Interviewer: The target is a DUF721 domain-containing protein from Edaphobacter.

Target sequence: MERMRDVVRMGLREGLKSFSPLDKIVMAWLAACGPILAGRGAVVGYDEGVVSVEVSEKAWLDEMRNMSSHLEMELGRIAGIKVTKLHFIVKR

Starting minibinder sequence: MPSEGEMSFDILEWLFREILRVRSRRERRRLRRIFRRIVRRVGEQAGPEERHEVRRLRRVIRRARQ

Predicted structure:
Amino acid sequence: MERMRDVVRMGLREGLKSFSPLDKIVMAWLAACGPILAGRGAVVGYDEGVVSVEVSEKAWLDEMRNMSSHLEMELGRIAGIKVTKLHFIVKR
Amino acid sequence: MPSEGEMSFDILEWLFREILRVRSRRERRRLRRIFRRIVRRVGEQAGPEERHEVRRLRRVIRRARQ
Repeated sequence: MERMRDVVRMGLREGLKSFSPLDKIVMAWLAACGPILAGRGAVVGYDEGVVSVEVSEKAWLDEMRNMSSHLEMELGRIAGIKVTKLHFIVKR
Repeated sequence: MPSEGEMSFDILEWLFREILRVRSRRERRRLRRIFRRIVRRVGEQAGPEERHEVRRLRRVIRRARQ
């Protein structure tokens, strides 16, 4: 297990601890997606484990769906809150 | 694309730069405050082998204050 990654992951979780669920998920989204995907979607809501993500272009929807299980796991791990489903909304 | 293990601090640097691009001044200040706490916690958990990377990250943050 890579210790450097554990230090960063734990620091993210502890640093987010006192903030609202939405703030936690917004920050976790940026960290989980990295530079390529983070700009293609924006967290617009969180409710009872469901994270709503507005996708900027329909072309990115399939890519994000393919990664959704991974993103759900990483968002929950980073934010320290329940994440059970990503709900994708195409921007209009 | 950075490697998953060795580029953990590069991801934090990238995250900081994305926060600086947030359009809302209010939201940007909020996210920067959260990020500062994250960096503090990372520094508290870092051992001697990680200390160089923590200093590098803090330097990037300090230079962006302008």

All structures and binding effects discussed here are predicted by computation, not measured.

What does the binder replacement E4Q do?

Designer: Predicted binding is unchanged. The binder's Glu4 sits in a loop and only grazes target Arg5, and glutamine there has no lasting contact with the target. The negative charge seems to contribute little, and the starting sequence remains the working design.

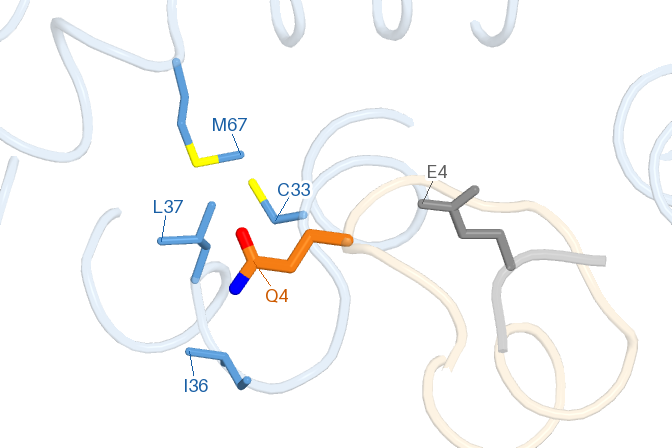
E4Q is shown with the old side chain in gray, the new one in orange, and target Cys33, Ile36, Leu37 and Met67 in blue. Dashes in these pictures mark polar contacts in a single prediction; the description keeps to bonds found in a majority of the models.

Interviewer: How does I19T+R37K+G47S compare?

Designer: Predicted binding is greatly improved, and this becomes the working design. In the binder's first helix, Thr19 lies against target Met27, as isoleucine does beforehand. In the second helix, Arg37 contacts target Gly15 and hydrogen-bonds to Ser18, whereas lysine only brushes target Glu14. Loop position 47 loses a faint contact with target Arg3.

Those local changes don't explain the gain, but the binder also shifts. Its Met7 meets target Met4 and Arg5, and its Ile11 meets target Pro35, while some contacts disappear, including the salt bridge from binder Arg30 to target Asp23. The new seating may fit better, though no single replacement can be credited.

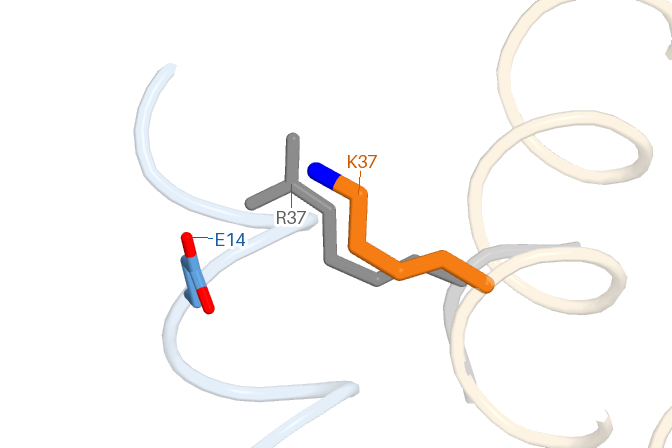
R37K is shown with target Glu14.

Interviewer: What about E4H+E18K+Q66D?

Designer: The predicted effect is neutral, so these are not kept. Binder loop positions 4 and 66 have no stable partner before or after. In the first helix, Lys18 rests against target Leu30 more fully than glutamate does, with no evident benefit.

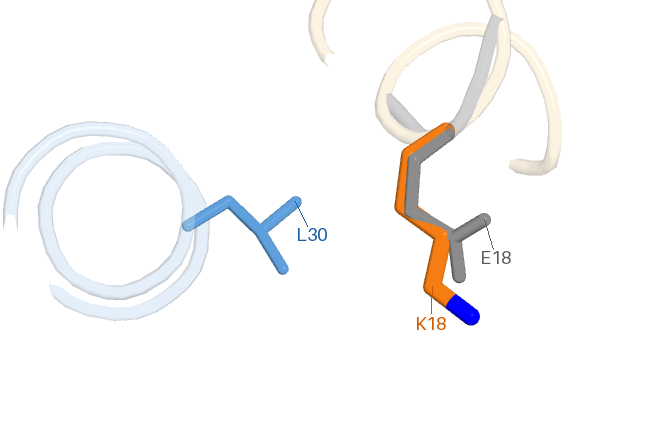
E18K appears with target Leu30.

Interviewer: And M7Y+L15E+Q45K?

Designer: That candidate is expected to be a much weaker binder. The binder's loop residue Met7 nestles against target Met4, Arg5 and Val8, while tyrosine only skims target Arg9 and Leu12 in a different binding arrangement. First-helix Leu15 covers target Leu30 and Ala31, but glutamate keeps only Leu30. Second-helix Gln45 hydrogen-bonds to target Glu2, whereas lysine just grazes target Glu14. A charge against a nonpolar patch is plausibly costly, but any of these replacements could contribute.

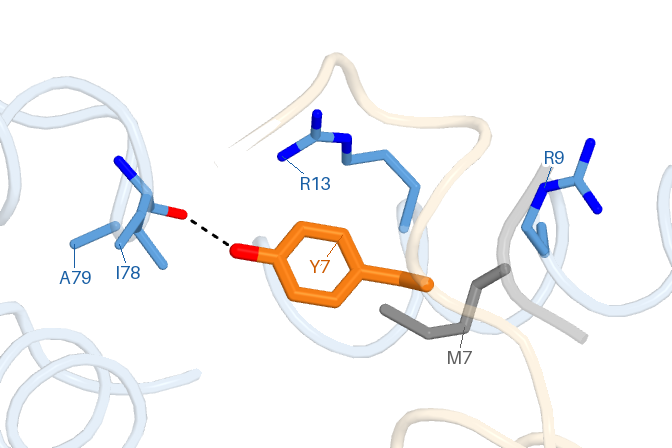
M7Y is shown with target Arg9, Arg13, Ile78 and Ala79.

Interviewer: What happens with R23Y?

Designer: Predicted binding is improved, and the replacement joins the working design. Arg23, in the loop after the binder's first helix, forms a salt bridge with target Asp23 and touches Met27. Tyrosine gives up the salt bridge but lies against target Phe19, Asp23, Val26 and Met27, and hydrogen-bonds to the backbone of Asp23 and Met27. A ring with a polar tip appears to suit this largely hydrophobic patch.

Nearby, binder Ile34 gains contact with target Phe19, and binder Phe35 takes over from Leu31 against target Met27. Binder Glu27 also no longer sits close to the like-charged target Asp23, which may help.

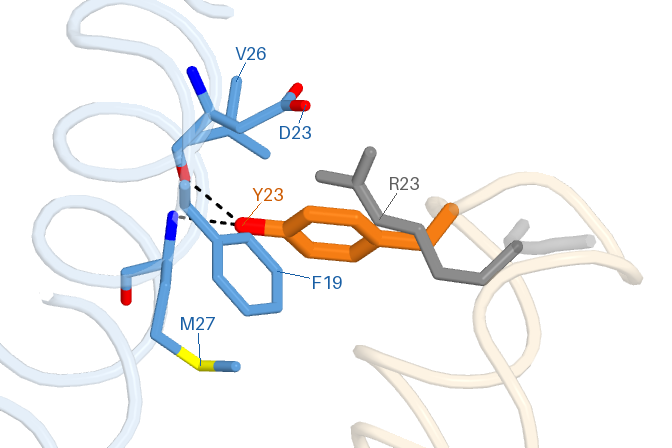
R23Y is drawn with target Phe19, Asp23, Val26 and Met27.

Interviewer: What does E44R do?

Designer: It leaves predicted binding unchanged. Neither glutamate nor arginine at this position in the binder's second helix engages the target consistently, which probably explains why reversing the charge matters so little. Glu44 stays.

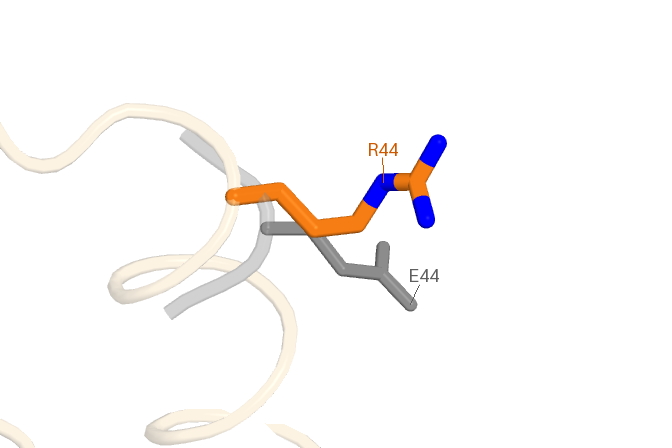
E44R is shown with no target residue close enough to draw.

Interviewer: How does M1N+G5W+E6D fare?

Designer: It is about level by the score and is not adopted. All three lie in the binder's opening loop. Position 1 trades contact with target Ile36 for a light touch on Met67, and positions 5 and 6 lose marginal contacts with target Arg5. Trp5 spreads over target Ala31 through Gly34 and hydrogen-bonds to the backbone of Ala32 and Cys33. Even such extensive new contacts need not bring a net gain.

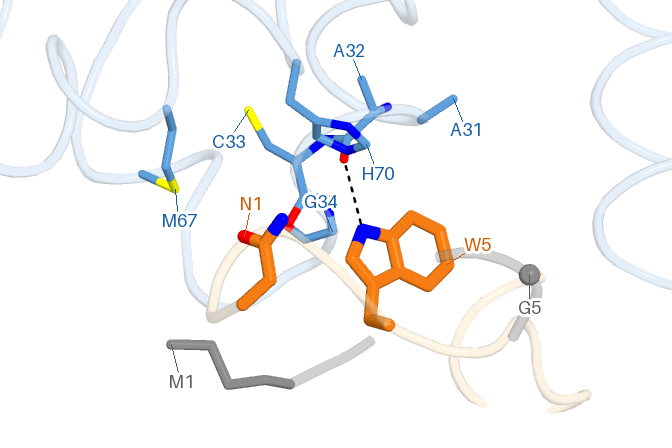
G5W and M1N appear with target Ala31, Ala32, Cys33, Gly34, Met67 and His70.

Interviewer: What about E4S+T19M+R41Y?

Designer: The predicted effect is strongly negative. In the binder's loop, Glu4 touches target His70 near the like-charged Glu74, while serine makes no stable contact. Met19 keeps threonine's contact with target Met27 and adds Leu12. In the second helix, Arg41 loses its salt bridge to target Glu14, with tyrosine leaning on target Val7 instead.

Binder Tyr23 also loses its contact with target Phe19 and its bond to the Met27 backbone, although it gains a hydrogen bond to target Asp23. The bulkier side chains may unsettle that patch, but their effects cannot be separated.

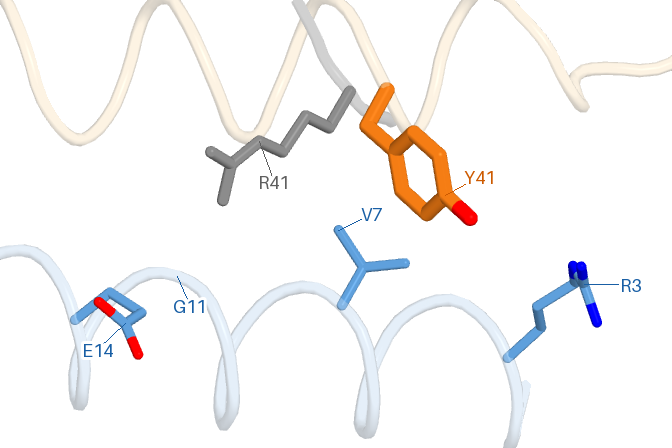
R41Y is shown with target Arg3, Val7, Gly11 and Glu14.

Interviewer: And V42I?

Designer: Predicted binding is essentially the same, so Val42 stays. Both side chains reach from the binder's second helix to target Met4 and Val7, suggesting room for the extra carbon. The backbone of binder Gly5 gains a hydrogen bond to target Arg5, without a clear advantage.

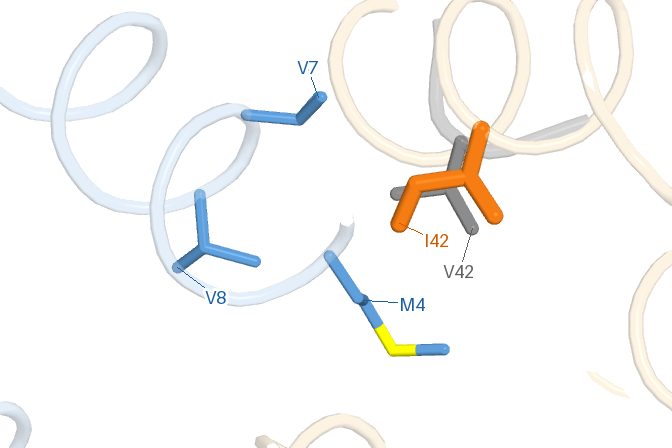
V42I is drawn with target Met4, Val7 and Val8.

Interviewer: What comes of L15R+E27M+F35Y?

Designer: Predicted binding is sharply reduced. In the working design, binder Leu15 covers target Leu30 and Ala31, binder Phe35 meets target Leu12 and Met27, and binder Glu27 grazes target Phe19. The candidate cannot be placed reliably, so its contacts are unknown. Adding a charge and a hydroxyl to nonpolar surfaces is a possible cause.

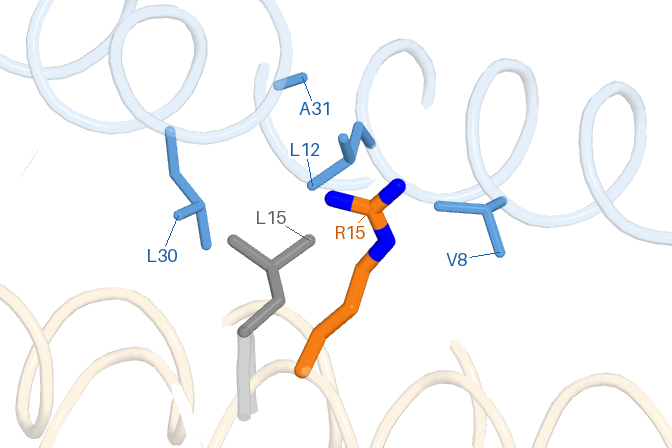
L15R appears with target Val8, Leu12, Leu30 and Ala31.

Interviewer: How about E27R+R30Q+V42P?

Designer: This candidate is far inferior by the score, and its position on the target is uncertain. All three replacements fall in the binder's second helix. Glu27 contributes little contact, but Arg30 hydrogen-bonds to target Ser18 and rests on Phe19, and binder Val42 meets target Met4 and Val7. Proline lacks the backbone hydrogen that helices use for bonding and may distort this one, though it is not tested alone.

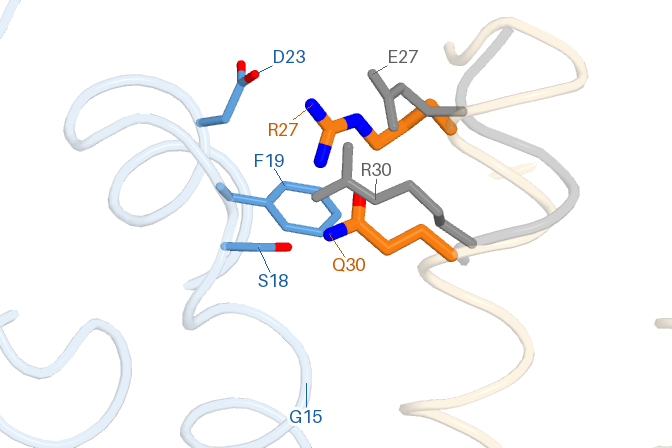
R30Q and E27R are overlaid on the working design's pose, with target Gly15, Ser18, Phe19 and Asp23.

Interviewer: What does P2F+E4G+R41K give?

Designer: Predicted binding is unchanged, as is the working design. Binder loop position 2 makes only glancing contacts either way, and Gly4 retains just a trace of the contact with target His70. Binder Gly5 gains a backbone hydrogen bond to target Arg5. Lys41 brushes target Val7 and lacks arginine's salt bridge to Glu14, so that bridge seems dispensable, unless the other changes compensate.

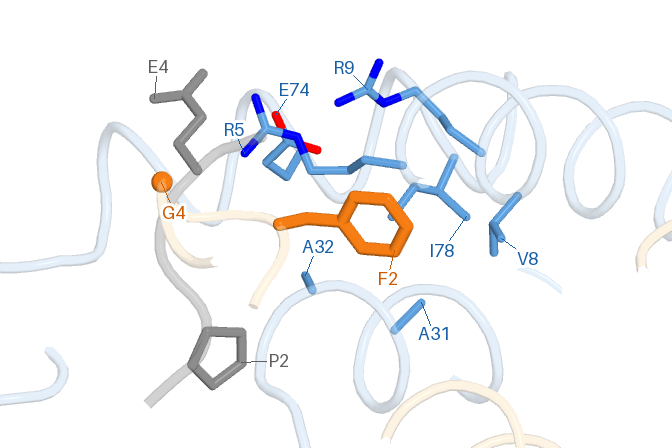
P2F and E4G are shown with target Arg5, Val8, Arg9, Ala31, Ala32, Glu74 and Ile78.

Interviewer: And S8M+K37I+I38F?

Designer: A much weaker binder is expected, with no dependable model of the complex. Binder Ser8, in the opening loop, and Lys37 only skim target Met4 and Glu14, respectively. Second-helix Ile38, however, fits against target Val8, Gly11 and Leu12. Glycine lets helices approach closely, so a phenyl ring might crowd that spot, although this combination cannot establish it.

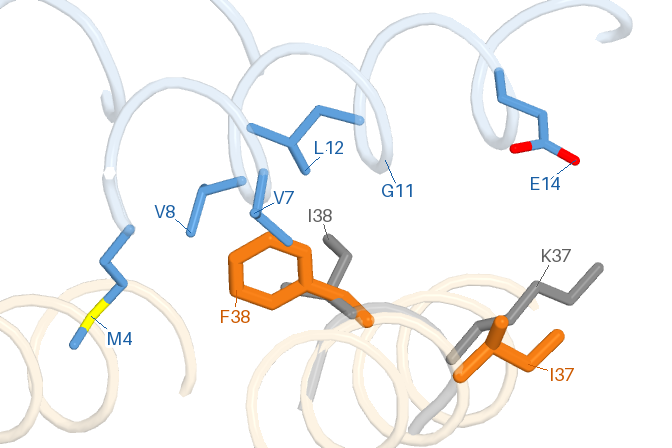
I38F and K37I are overlaid on the working design's pose, with target Met4, Val7, Val8, Gly11, Leu12 and Glu14.

Interviewer: What happens with I38L?

Designer: Predicted binding is greatly reduced. Isoleucine's fit against target Val8, Gly11 and Leu12 gives way to a complex too uncertain to interpret. Leucine has the same size and similar hydrophobicity but branches farther from the backbone. This single replacement suggests that shape matters at binder position 38, which also fits the phenylalanine result.

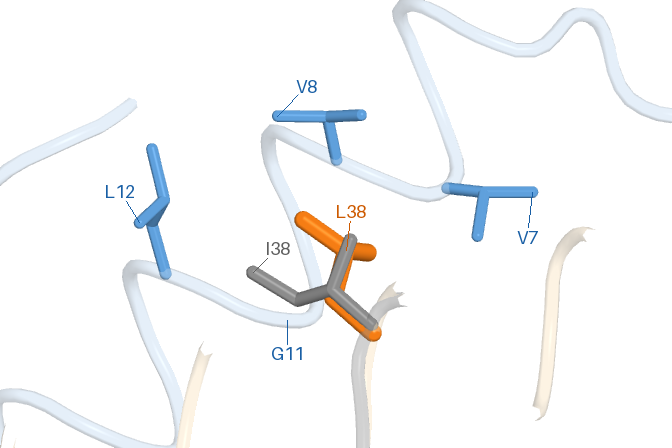
I38L is overlaid on the working design's pose, with target Val7, Val8, Gly11 and Leu12.

Interviewer: How does M7Q+S8R+Y23Q compare?

Designer: Its predicted effect is strongly negative, and the binder sits differently. Position 7 exchanges methionine's contacts with target Met4, Arg5 and Val8 for a slight touch on Val7. Position 8 grazes target Glu14 instead of Met4. Gln23 loses tyrosine's packing and backbone hydrogen bonds, and scarcely reaches target Gly39. Making both loops more polar probably removes useful anchors, though the share of each is unknown.

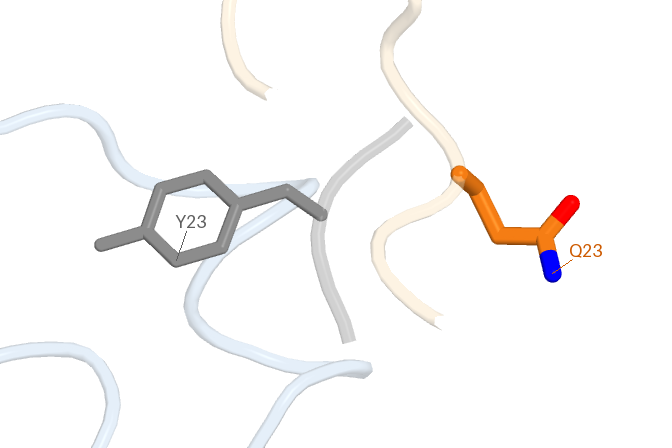
Y23Q is shown with no target residue close enough to draw.

Interviewer: What about V22F+I34H+R41M?

Designer: Predicted binding is much reduced, and no trustworthy arrangement emerges. Beforehand, Val22 in the binder's first helix lightly touches target Val26 and Leu30, binder Ile34 lies against target Gly15 and Phe19, and binder Arg41 pairs with target Glu14. Polar histidine may suit that snug site poorly, but added bulk at 22 or the lost charge at 41 could also matter.

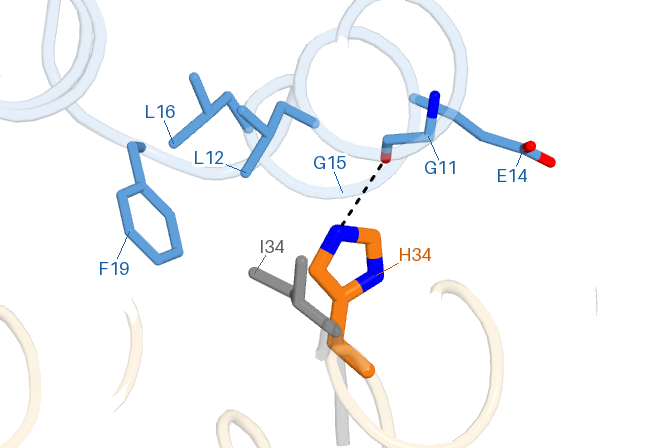
I34H appears with target Gly11, Leu12, Glu14, Gly15, Leu16 and Phe19.

Interviewer: What does F9I do?

Designer: The predicted effect is neutral, and Phe9 stays. At the start of the binder's first helix, either side chain rests against target Met4, so this contact apparently does not need an aromatic ring.

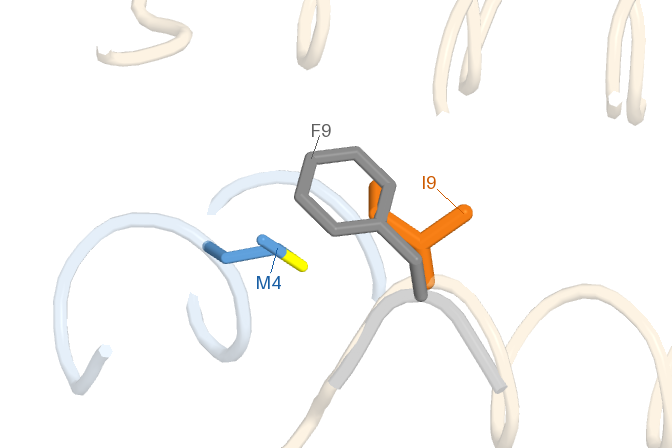
F9I is drawn with target Met4.

Interviewer: And S3Q?

Designer: Predicted binding is unchanged, and the replacement is not kept. Ser3 in the binder's opening loop only brushes target Arg5, and glutamine finds no regular partner, so little changes at the interface.

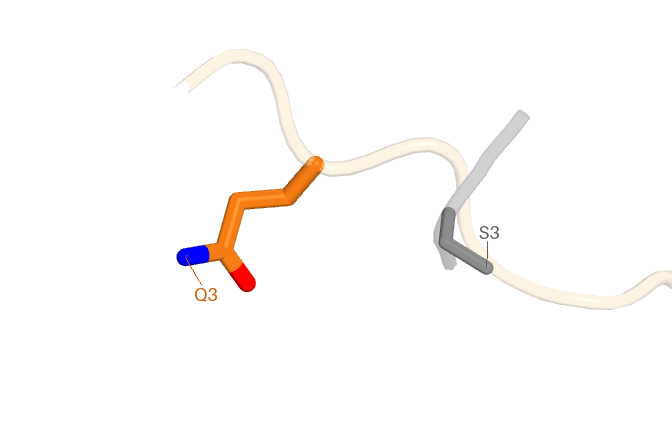
S3Q is shown with no target residue close enough to draw.

Interviewer: Which design is best overall?

Designer: The one carrying I19T+R23Y+R37K+G47S. It is expected to be a much stronger binder than the start, and its interface is predicted with confidence.

Final sequence: MPSEGEMSFDILEWLFRETLRVYSRRERRRLRRIFRKIVRRVGEQASPEERHEVRRLRRVIRRARQ

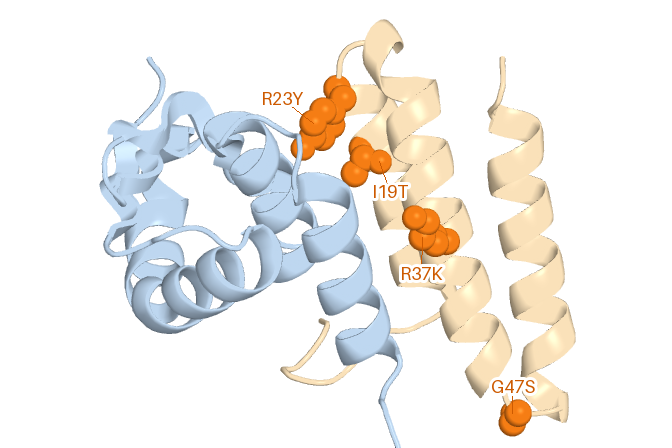
The final complex shows the target in pale blue and the binder in pale orange, with side chains that differ from the start as orange spheres.

Interviewer: What does this target want from a binder?

Designer: The predictions favor a closely fitted hydrophobic face built from two helices. On the binder's second helix, that means isoleucine at 38 against target Val8, Gly11 and Leu12, supported by nonpolar Ile34 and Phe35 and either valine or isoleucine at 42. On the first, Trp14 and Leu15 cover the region around target Leu30, and position 9 accepts phenylalanine or isoleucine against target Met4.

In the binder's loops, they favor tyrosine at 23, combining ring packing with hydrogen bonds to the target backbone, and probably methionine at 7. Thr19, Lys37 and Ser47 are favored as a set. The evidence is most direct for Tyr23 and Ile38, where single replacements change the outcome.

The predictions argue against reshaping binder position 38, even to leucine. Less certainly, because these come in combinations, they discourage charge at 15, polar groups at 7, 34 or 35, and proline at 42. The replacements tried in the binder's first six residues and at 44 and 66 offer no predicted gain.